Target sequence, an EVE domain-containing protein from Chloroflexota: MEHFMGRSYWAVVLTPENFLITKQKGFKLQGLKSTQKKKVRRIDVGDRMLFYITEQQVFGAVATVTSAFFEDTTKVWSSHDVNEDFRYRVNIEPDFVLEESEYIDAHQIVPRMDFVKKWIPEFWPLAFVGDLHIIPKVDLLLIESEMEKIHRRNPRKNNWGSKKSTKIS

Starting sequence of the 68-residue minibinder: HEASAERRARLKRKIRIALRRLYEMLEEHYSSEDDDDDDDDEEDKDFDKRIKKGQKEIKELEEELEEQ

Predicted structure:
């Protein structure tokens, strides 16, 4: 029996458009920008990703990394800068994917996150400048706990391709 | 004398300028990095120092604004 070890916890910062693209692909693949190579090399199988959506300032999903990073320049995600692309990719497995009506408002939860406590409270969005960040495990678990509560209230909405390990019986 | 509103306006402007500077520093740092980093703790320490300084400036201005 293999152990999945969550080694590192990441915040993936996406535009609403790019979050929808990942969602439409079943949360099986995530592109990362060409400018993030140093951080991308630190991603390992079993790492967890918390998805922050810009403009709306919400959390929309949690996923687990299932591959080492690889390069692929096929256009999937959009960039505002023509000199950037999403050439670094990882395979992922969705753990929680929220519908838009369920997204967790960051304003409501960031005061409880260690990741943002070093920032001036009014200006917490500065913590999310940049596309990829290492975050404390406790922050991932805090947000995931809120997503789990939403899941319990709306069981039918968690039919996003989470591969439940309940096959083993 | 009614200098309070002018002082608050000046403080708000200073905070806005300091925030813009901090945003520009963060964006420049992330968008100007090539895949070939020099692997330099010196540049990271300099960046961290400037970010800390920017946050302190904003914090001091915010505290001054709260005091009126």
């Amino acid at each position: 029996m293999e152990h999945f070890m969550g080694r590192s916890y990441w915040a993936v910062v996406l535009t609403p458009e790019n979050f929808l693209i990942t969602k439409q692909k079943g949360f099986k693949l995530q592109g990362l920008k060409s400018t993030q190579k140093k951080k991308v090399r630190r991603i390992d199988v079993g790492d967890r990703m918390l998805f922050y959506i810009t403009e709306q300032q919400v959390f929309g999903a949690v996923a687990t990394v299932t591959s080492a990073f690889f390069e692929d320049t096929t256009k999937v995600w959009s960039s505002h800068d023509v000199n950037e692309d999403f050439r670094y990719r990882v395979n992922i497995e969705p753990d929680f994917v929220l519908e838009e009506s369920e997204y967790i408002d960051a304003h409501q939860i960031v005061p409880r996150m260690d990741f943002v406590k070093k920032w001036i409270p009014e200006f917490w969005p500065l913590a999310f400048v940049g596309d990829l960040h290492i975050i404390p495990k406790v922050d991932l678990l805090l947000i995931e706990s809120e997503m789990e509560k939403i899941h319990r209230r709306n069981p039918r909405k968690n039919n996003w391709g989470s591969k439940k390990s309940t096959k083993i019986s | 004398h009614e200098a309070s509103a002018e002082r608050r306006a000046r403080l708000k402007r200073k905070i806005r300028i300091a925030l813009r500077r901090l945003y520009e520093m963060l964006e420049e740092h992330y968008s100007s990095e090539d895949d070939d980093d020099d692997d330099d703790d010196e540049e990271d320490k300099d960046f961290d120092k400037r970010i800390k300084k920017g946050q302190k400036e904003i914090k001091e201005l915010e505290e001054e604004l709260e005091e009126q």

The site on the target comprised K37, K38, K39, R41, P125 and L126 in helices, H133 in a strand, and T35, Q36, K118, W119, I120, E122, F123, V129 and G130 in loops. The starting binder, with two helices joined by an acidic loop, could not be placed reliably against the target. All structures and binding effects described here were inferred by computation rather than observed.

## Candidate 1: position 30

Replacing Y with E at position 30, in the binder's first helix, was predicted to leave binding about the same. Neither the aromatic ring nor the carboxylate gave a dependable binding arrangement, so there were no contacts to compare. The starting design remained the running best.

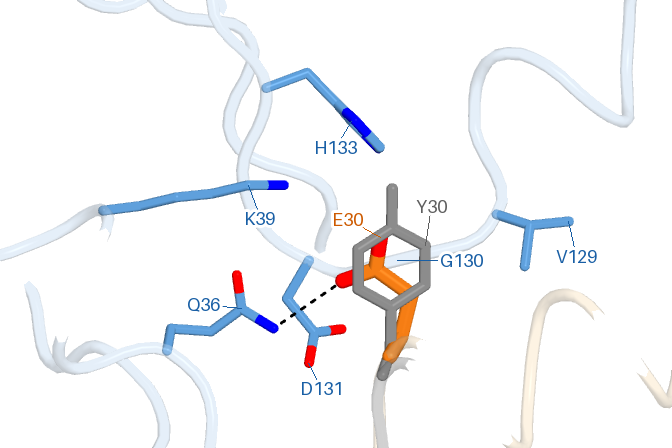
Y to E at position 30 near target Q36, K39, V129 and H133, with the old side chain gray, the new one orange and target residues blue. Dashes in these pictures mark polar contacts in a single prediction; a bond that most other predictions lack is treated as absent in the text.

## Candidate 2: position 33

Changing E to A at position 33, also in the first helix, was predicted to be neutral. Alanine removed a negative charge and generally suits helices, but the binder's placement stayed uncertain. The replacement was not kept.

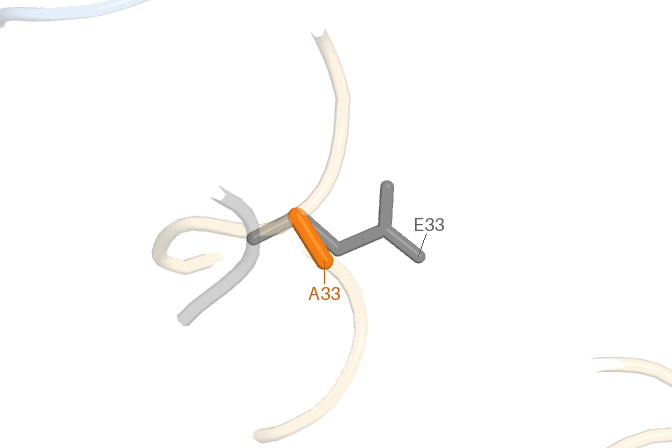
E to A at position 33, with the old binder laid onto the new pose and no target residue close enough to draw.

## Candidate 3: positions 25 and 58

Together, M to L at position 25 and I to A at position 58 were predicted to boost binding. The binder now took up a defined position, with A58 of its second helix resting against target F123, while L25 of the first helix made no consistent contact with the target.

Alanine's small methyl group may have left room for the target's aromatic ring, and leucine may have helped the binder's own packing, but their contributions could not be separated. Both were carried into the new running best.

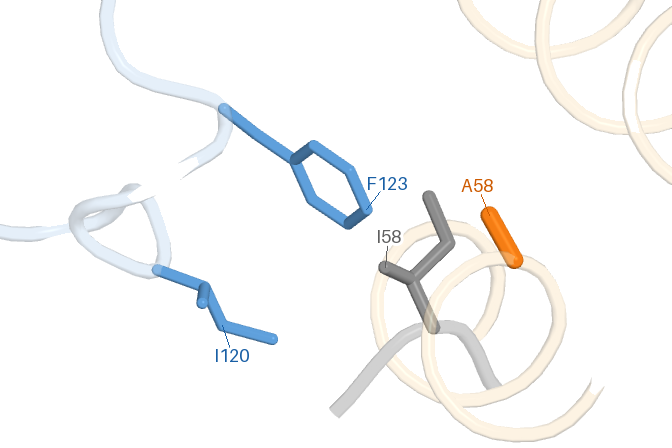
I to A at position 58, beside target I120 and F123.

## Candidate 4: position 19

With L changed to Y at position 19, the binder was predicted to bind more weakly. L19, in the first helix, had lain against target F123, and with tyrosine the complex was no longer well defined. The larger, more rigid side chain may have been hard to accommodate in this arrangement of the interface. Leucine was retained.

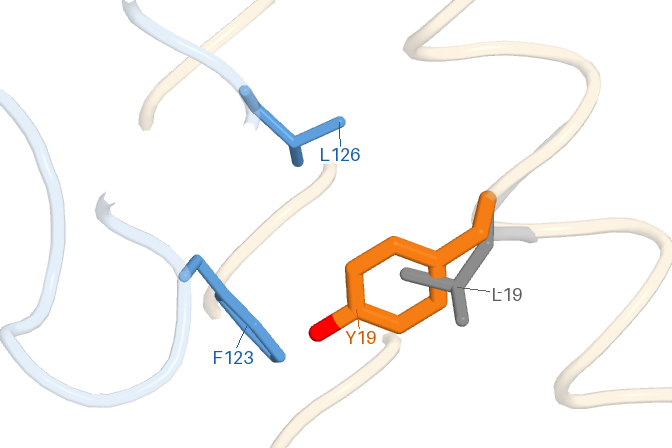
L to Y at position 19 near target F123 and L126, with the variant laid onto the earlier design's pose.

## Candidate 5: positions 27 and 58

The pairing of E to T at position 27 with A to V at position 58 was predicted to be severely damaging. Binder E27 had only grazed target V129, whereas A58 had sat against target F123, and the variant had no reliable placement.

Valine, like the original isoleucine, branches close to the backbone and may have crowded the ring. Threonine is also branched and is a poorer helix former than glutamate, so either replacement could have contributed. Neither was kept.

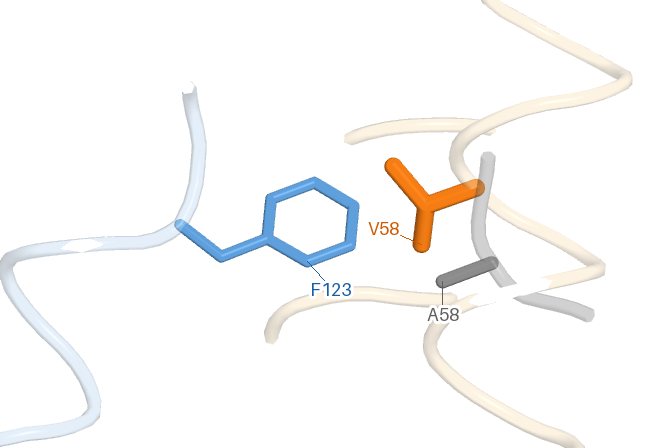
A to V at position 58, next to target F123.

## Candidate 6: positions 55 and 59

Introducing Q to L at position 55 and K to Q at position 59 was predicted to diminish binding greatly. In the second helix, Q55 had hydrogen-bonded to the backbone of target K118 and I120 and nestled against target W119, I120 and F123. Binder K59 had touched target I120 and formed a salt bridge with target E122.

Leucine cannot make side-chain hydrogen bonds, and glutamine lacks lysine's charge. Losing these polar interactions together plausibly explained why no convincing complex remained. The running best was unchanged.

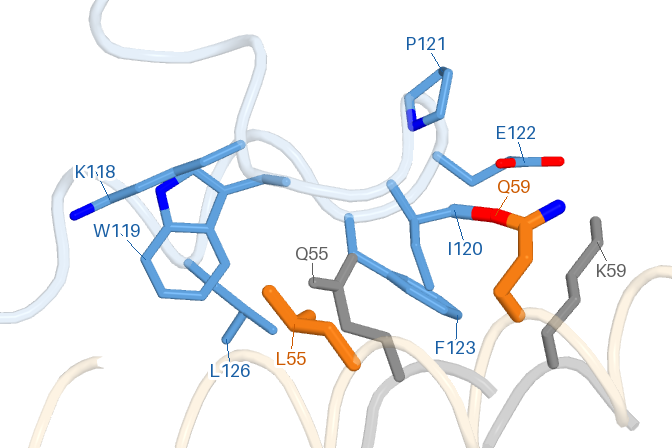
Q to L at position 55 and K to Q at position 59, near target K118, W119, I120, E122 and F123.

## Candidate 7: positions 55 and 62

Q to M at position 55, combined with E to D at position 62, was predicted to be harmful. The binder's placement again became uncertain. Methionine resembles glutamine in length but lacks the amide that had bonded to the target backbone. Binder E62 had lain against target F123, close to the like charge of target E122, and aspartate shortened the side chain while keeping that charge.

Both candidates lacking Q55 fared worse, suggesting that its amide mattered, though each carried a second replacement. This pair was discarded.

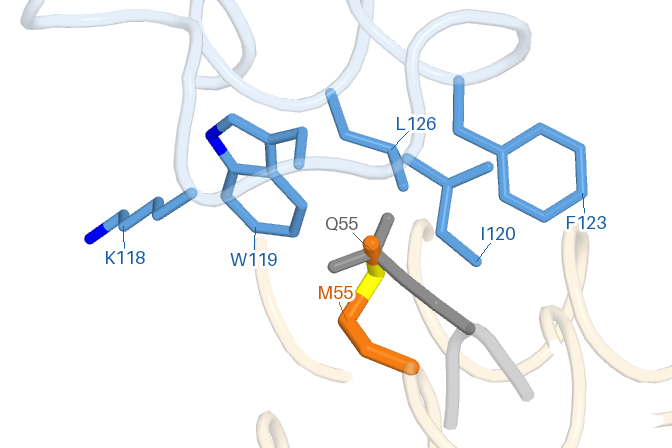
Q to M at position 55, near target K118, W119, I120 and F123.

## Candidate 8: positions 23 and 62

Replacing Y with V at position 23 and E with Y at position 62 was predicted to be tolerated, without a gain. Binder V23 touched target V129 as the tyrosine had. Binder Y62 lay against target E122, with the like-charge pairing gone, but no longer met target F123.

Elsewhere, binder D35 and D48 lost their salt bridges to target R41 and K118, respectively, and binder Q55 lost contact with target F123. Any relief of repulsion may have been offset by these losses or by the smaller residue at position 23. Neither replacement was adopted.

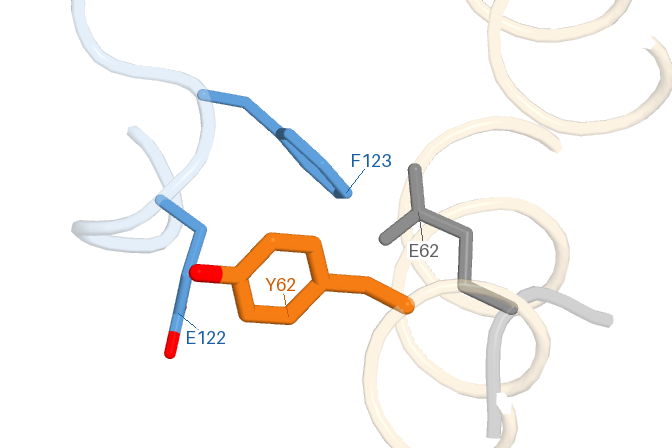
E to Y at position 62, beside target E122 and F123.

## Candidate 9: position 26

Exchanging L for F at position 26 was predicted to diminish binding. From the first helix, L26 had fitted against target W119, L126 and V129, and with phenylalanine the binder could not be positioned reliably. Both side chains are hydrophobic, so the likely difficulty was shape: a broad, flat ring in a space that suited leucine. L26 stayed.

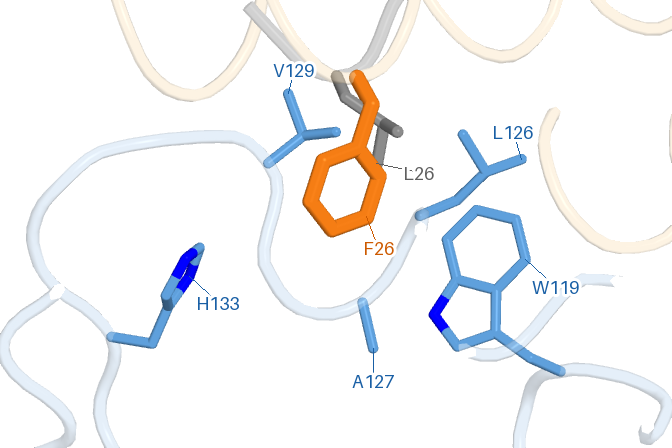
L to F at position 26, among target W119, L126, V129 and H133.

## Candidate 10: position 47

The replacement of F by M at position 47, in the second helix, was predicted to be harmless. F47 had only brushed target K118, and M47 made no lasting contact. The salt bridge from binder D35 to target R41 also disappeared, suggesting that neither interaction contributed much. With no gain, the running best stood.

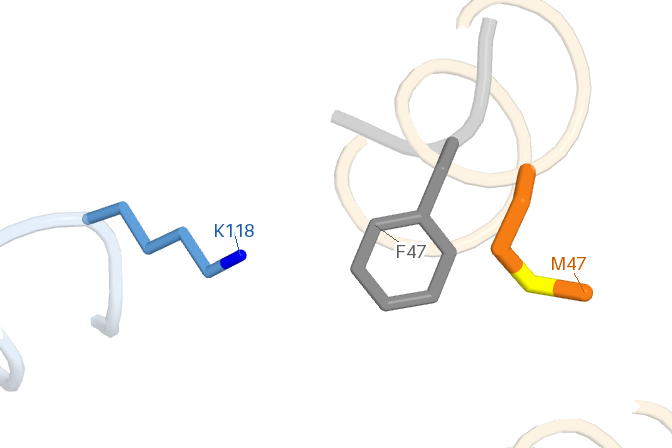
F to M at position 47, near target K118.

## Candidate 11: position 27

Little change in binding was predicted for E to Q at position 27. Glutamine skimmed target V129 just as glutamate had, although the bridge between binder D35 and target R41 was lost. A charge thus seemed unnecessary beside this nonpolar target residue, and the earlier damaging pair was unlikely to reflect loss of that charge alone. E27 was retained.

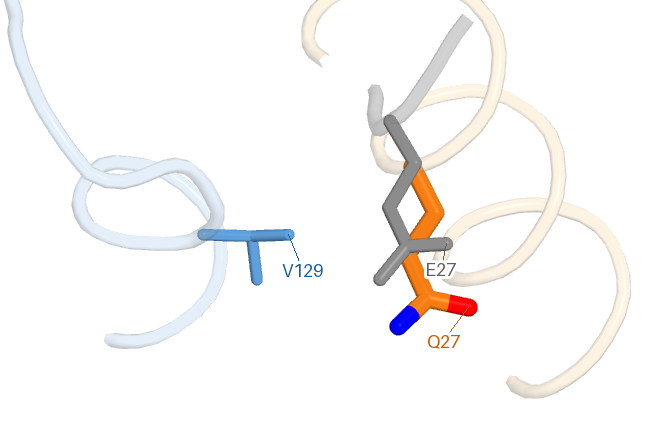
E to Q at position 27, beside target V129.

## Candidate 12: positions 37 and 51

A candidate with D to E at position 37 and I to S at position 51 was predicted to bind more weakly. D37, in the binder's loop, had made only glancing contact with target K38, while I51 in the second helix had rested on target W119. The variant lacked a well-defined complex.

Small, polar serine offers little hydrophobic surface to a tryptophan ring, making it a likelier cause than the conservative loop replacement. Both were dropped.

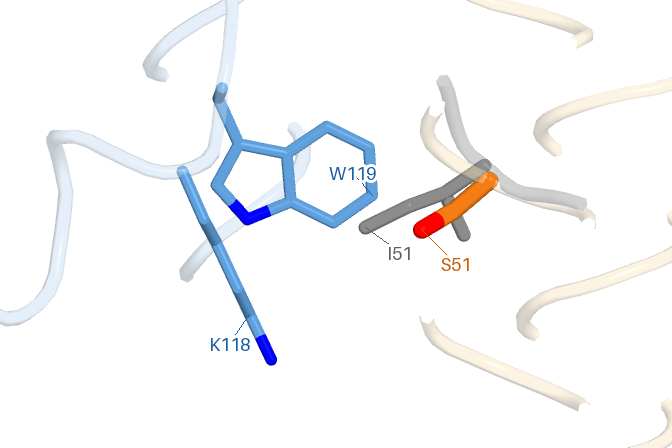
I to S at position 51, near target K118 and W119.

## Candidate 13: positions 34 and 51

D to P at position 34, together with I to S at position 51, was predicted to be damaging. Binder D34 had lightly touched target K38 from the loop, and the variant had no dependable placement. Proline may have restricted the loop, but a second setback involving S51 strengthened the inference that target W119 needed a hydrophobic partner there. Neither replacement went forward.

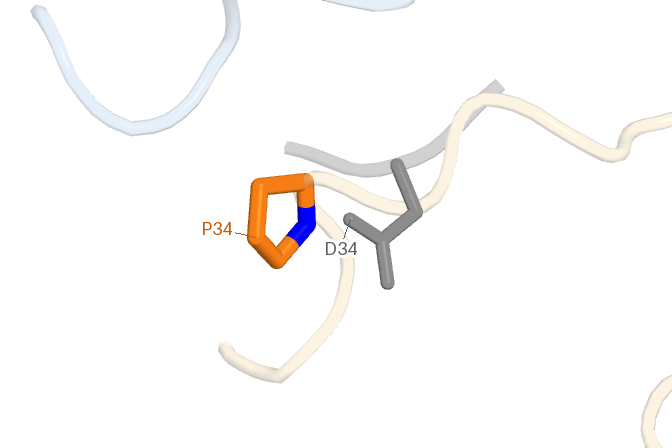
D to P at position 34, with no target residue close enough to draw.

## Candidate 14: positions 23 and 47

Changing Y to E at position 23 and F to V at position 47 was predicted to make little difference. Binder E23 lay against target L126, whereas Y23 had met target V129, and V47 lost the marginal contact with target K118. Each position had now accepted different side chains, suggesting that neither required an aromatic ring. The running best was kept.

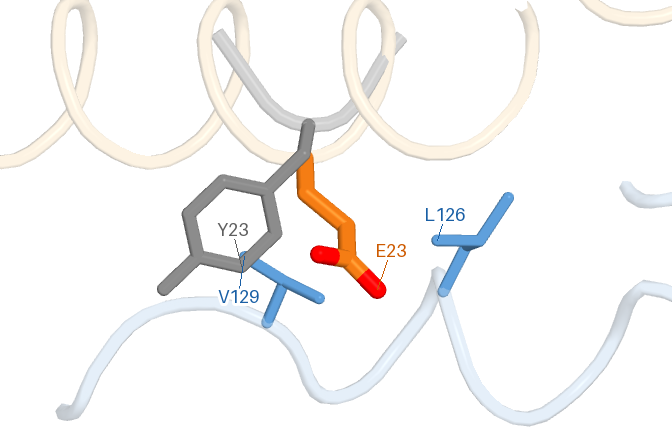
Y to E at position 23, near target L126 and V129.

## Candidate 15: position 62

On its own, E to I at position 62 was predicted to be highly advantageous. Glutamate had contacted target F123 while placing a negative charge near target E122. Isoleucine instead lay against target E122, presumably without that repulsion.

The wider interface shifted too. Binder I15 and L22 gained contact with target F123, and binder L19 with target L126. The salt bridges from binder D35 and D48 were lost, as was the packing of binder Q55 against target I120.

Closer hydrophobic packing by the first helix apparently outweighed those losses. Since uncharged Y62 had brought no gain when paired with V23, isoleucine's shape may have mattered as well as its neutrality. This candidate became the running best.

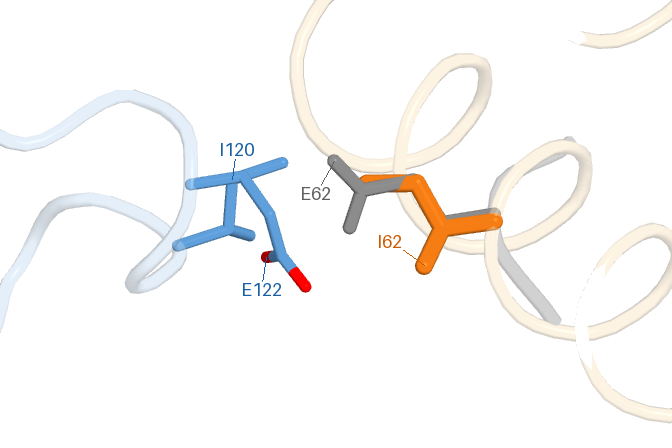
E to I at position 62 near target I120 and E122, with the old binder laid onto the new pose.

## Candidate 16: position 33

Replacing E with S at position 33 was predicted to be harmful. Binder E33 had lightly touched target T35, Q36 and K39, whereas serine made no steady contact, and binder Y30 lost its packing against target H133.

Glutamate's reach, its charge near a lysine or its greater helix preference may have steadied this end of the first helix. Alanine had been neutral here, but in a design with no defined interface to disturb. E33 was retained.

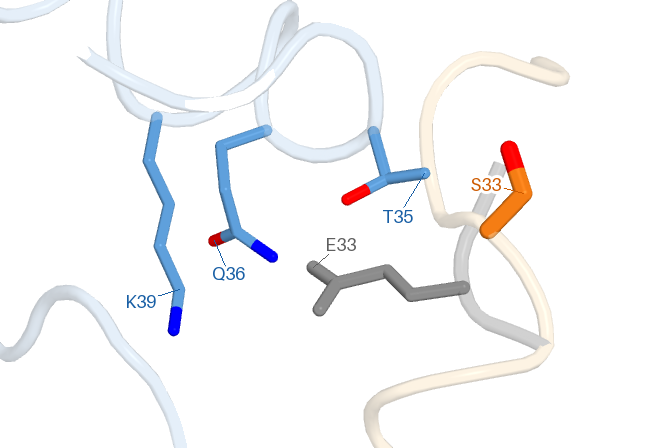
E to S at position 33, near target T35, Q36 and K39.

## Candidate 17: position 19

In the design containing I62, L to Y at position 19 was predicted to bind more tightly. Tyrosine contacted target F123 and L126, as leucine had, and binder D34 gained a hydrogen bond to the backbone of target K38.

The same replacement had been harmful when position 62 held glutamate. The shift that accompanied I62 may have made room for a broader ring, although the contacts alone did not explain the reversal. Y19 was carried forward.

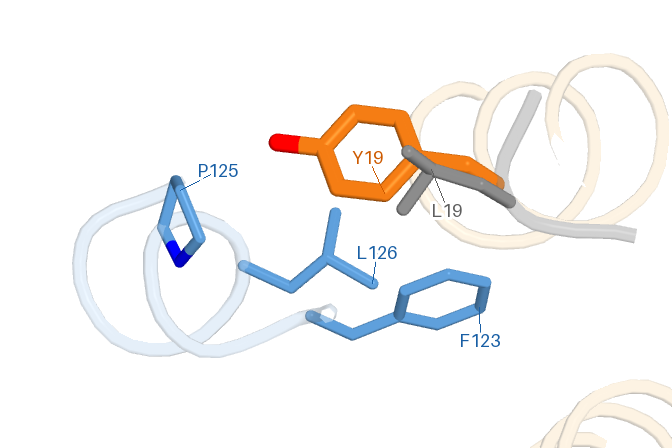
L to Y at position 19, beside target F123, P125 and L126.

## The resulting design

Candidate 17 was the overall best. It combined Y19, L25, A58 and I62, had a confidently modelled interface, and was predicted to bind far more tightly than the starting design.

Final sequence: HEASAERRARLKRKIRIAYRRLYELLEEHYSSEDDDDDDDDEEDKDFDKRIKKGQKEAKELIEELEEQ

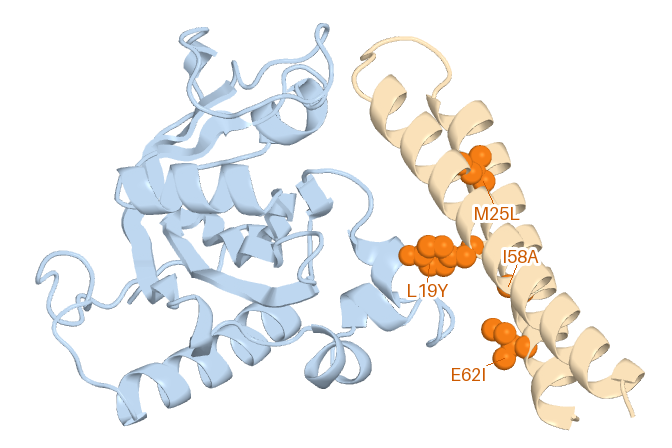
The whole final complex, with the target pale blue, the binder pale orange and side chains that differ from the start as orange spheres.

## What the target wanted from a binder

The predictions favored hydrophobic coverage of target W119, F123, L126 and V129. Binder I15, Y19, L22 and L26 supplied much of it from the first helix, with leucine preferred to phenylalanine at position 26 and tyrosine helpful at position 19 only once I62 was present. Binder Y30 extended the contact to target G130 and H133.

On the second helix, the predictions favored isoleucine at position 51 against target W119, glutamine at position 55 to bond with the target backbone, and small alanine at position 58 against target F123, although these preferences came from paired replacements. The largest gain from a lone replacement came from isoleucine at position 62, beside target E122. Binder E66 also lay near that negative charge but was never varied.

Around the edge, glutamate was preferred to serine at binder position 33, while binder D34 and D36 engaged target K38 and R41. Binder positions 23 and 47 were permissive, position 27 accepted glutamine, and the salt bridges from D35 and D48 appeared dispensable. The features to avoid, as far as the predictions showed, were a bulky ring at position 26, a small polar residue at 51, loss of the amide at 55, a branched side chain at 58 and a negative charge at 62.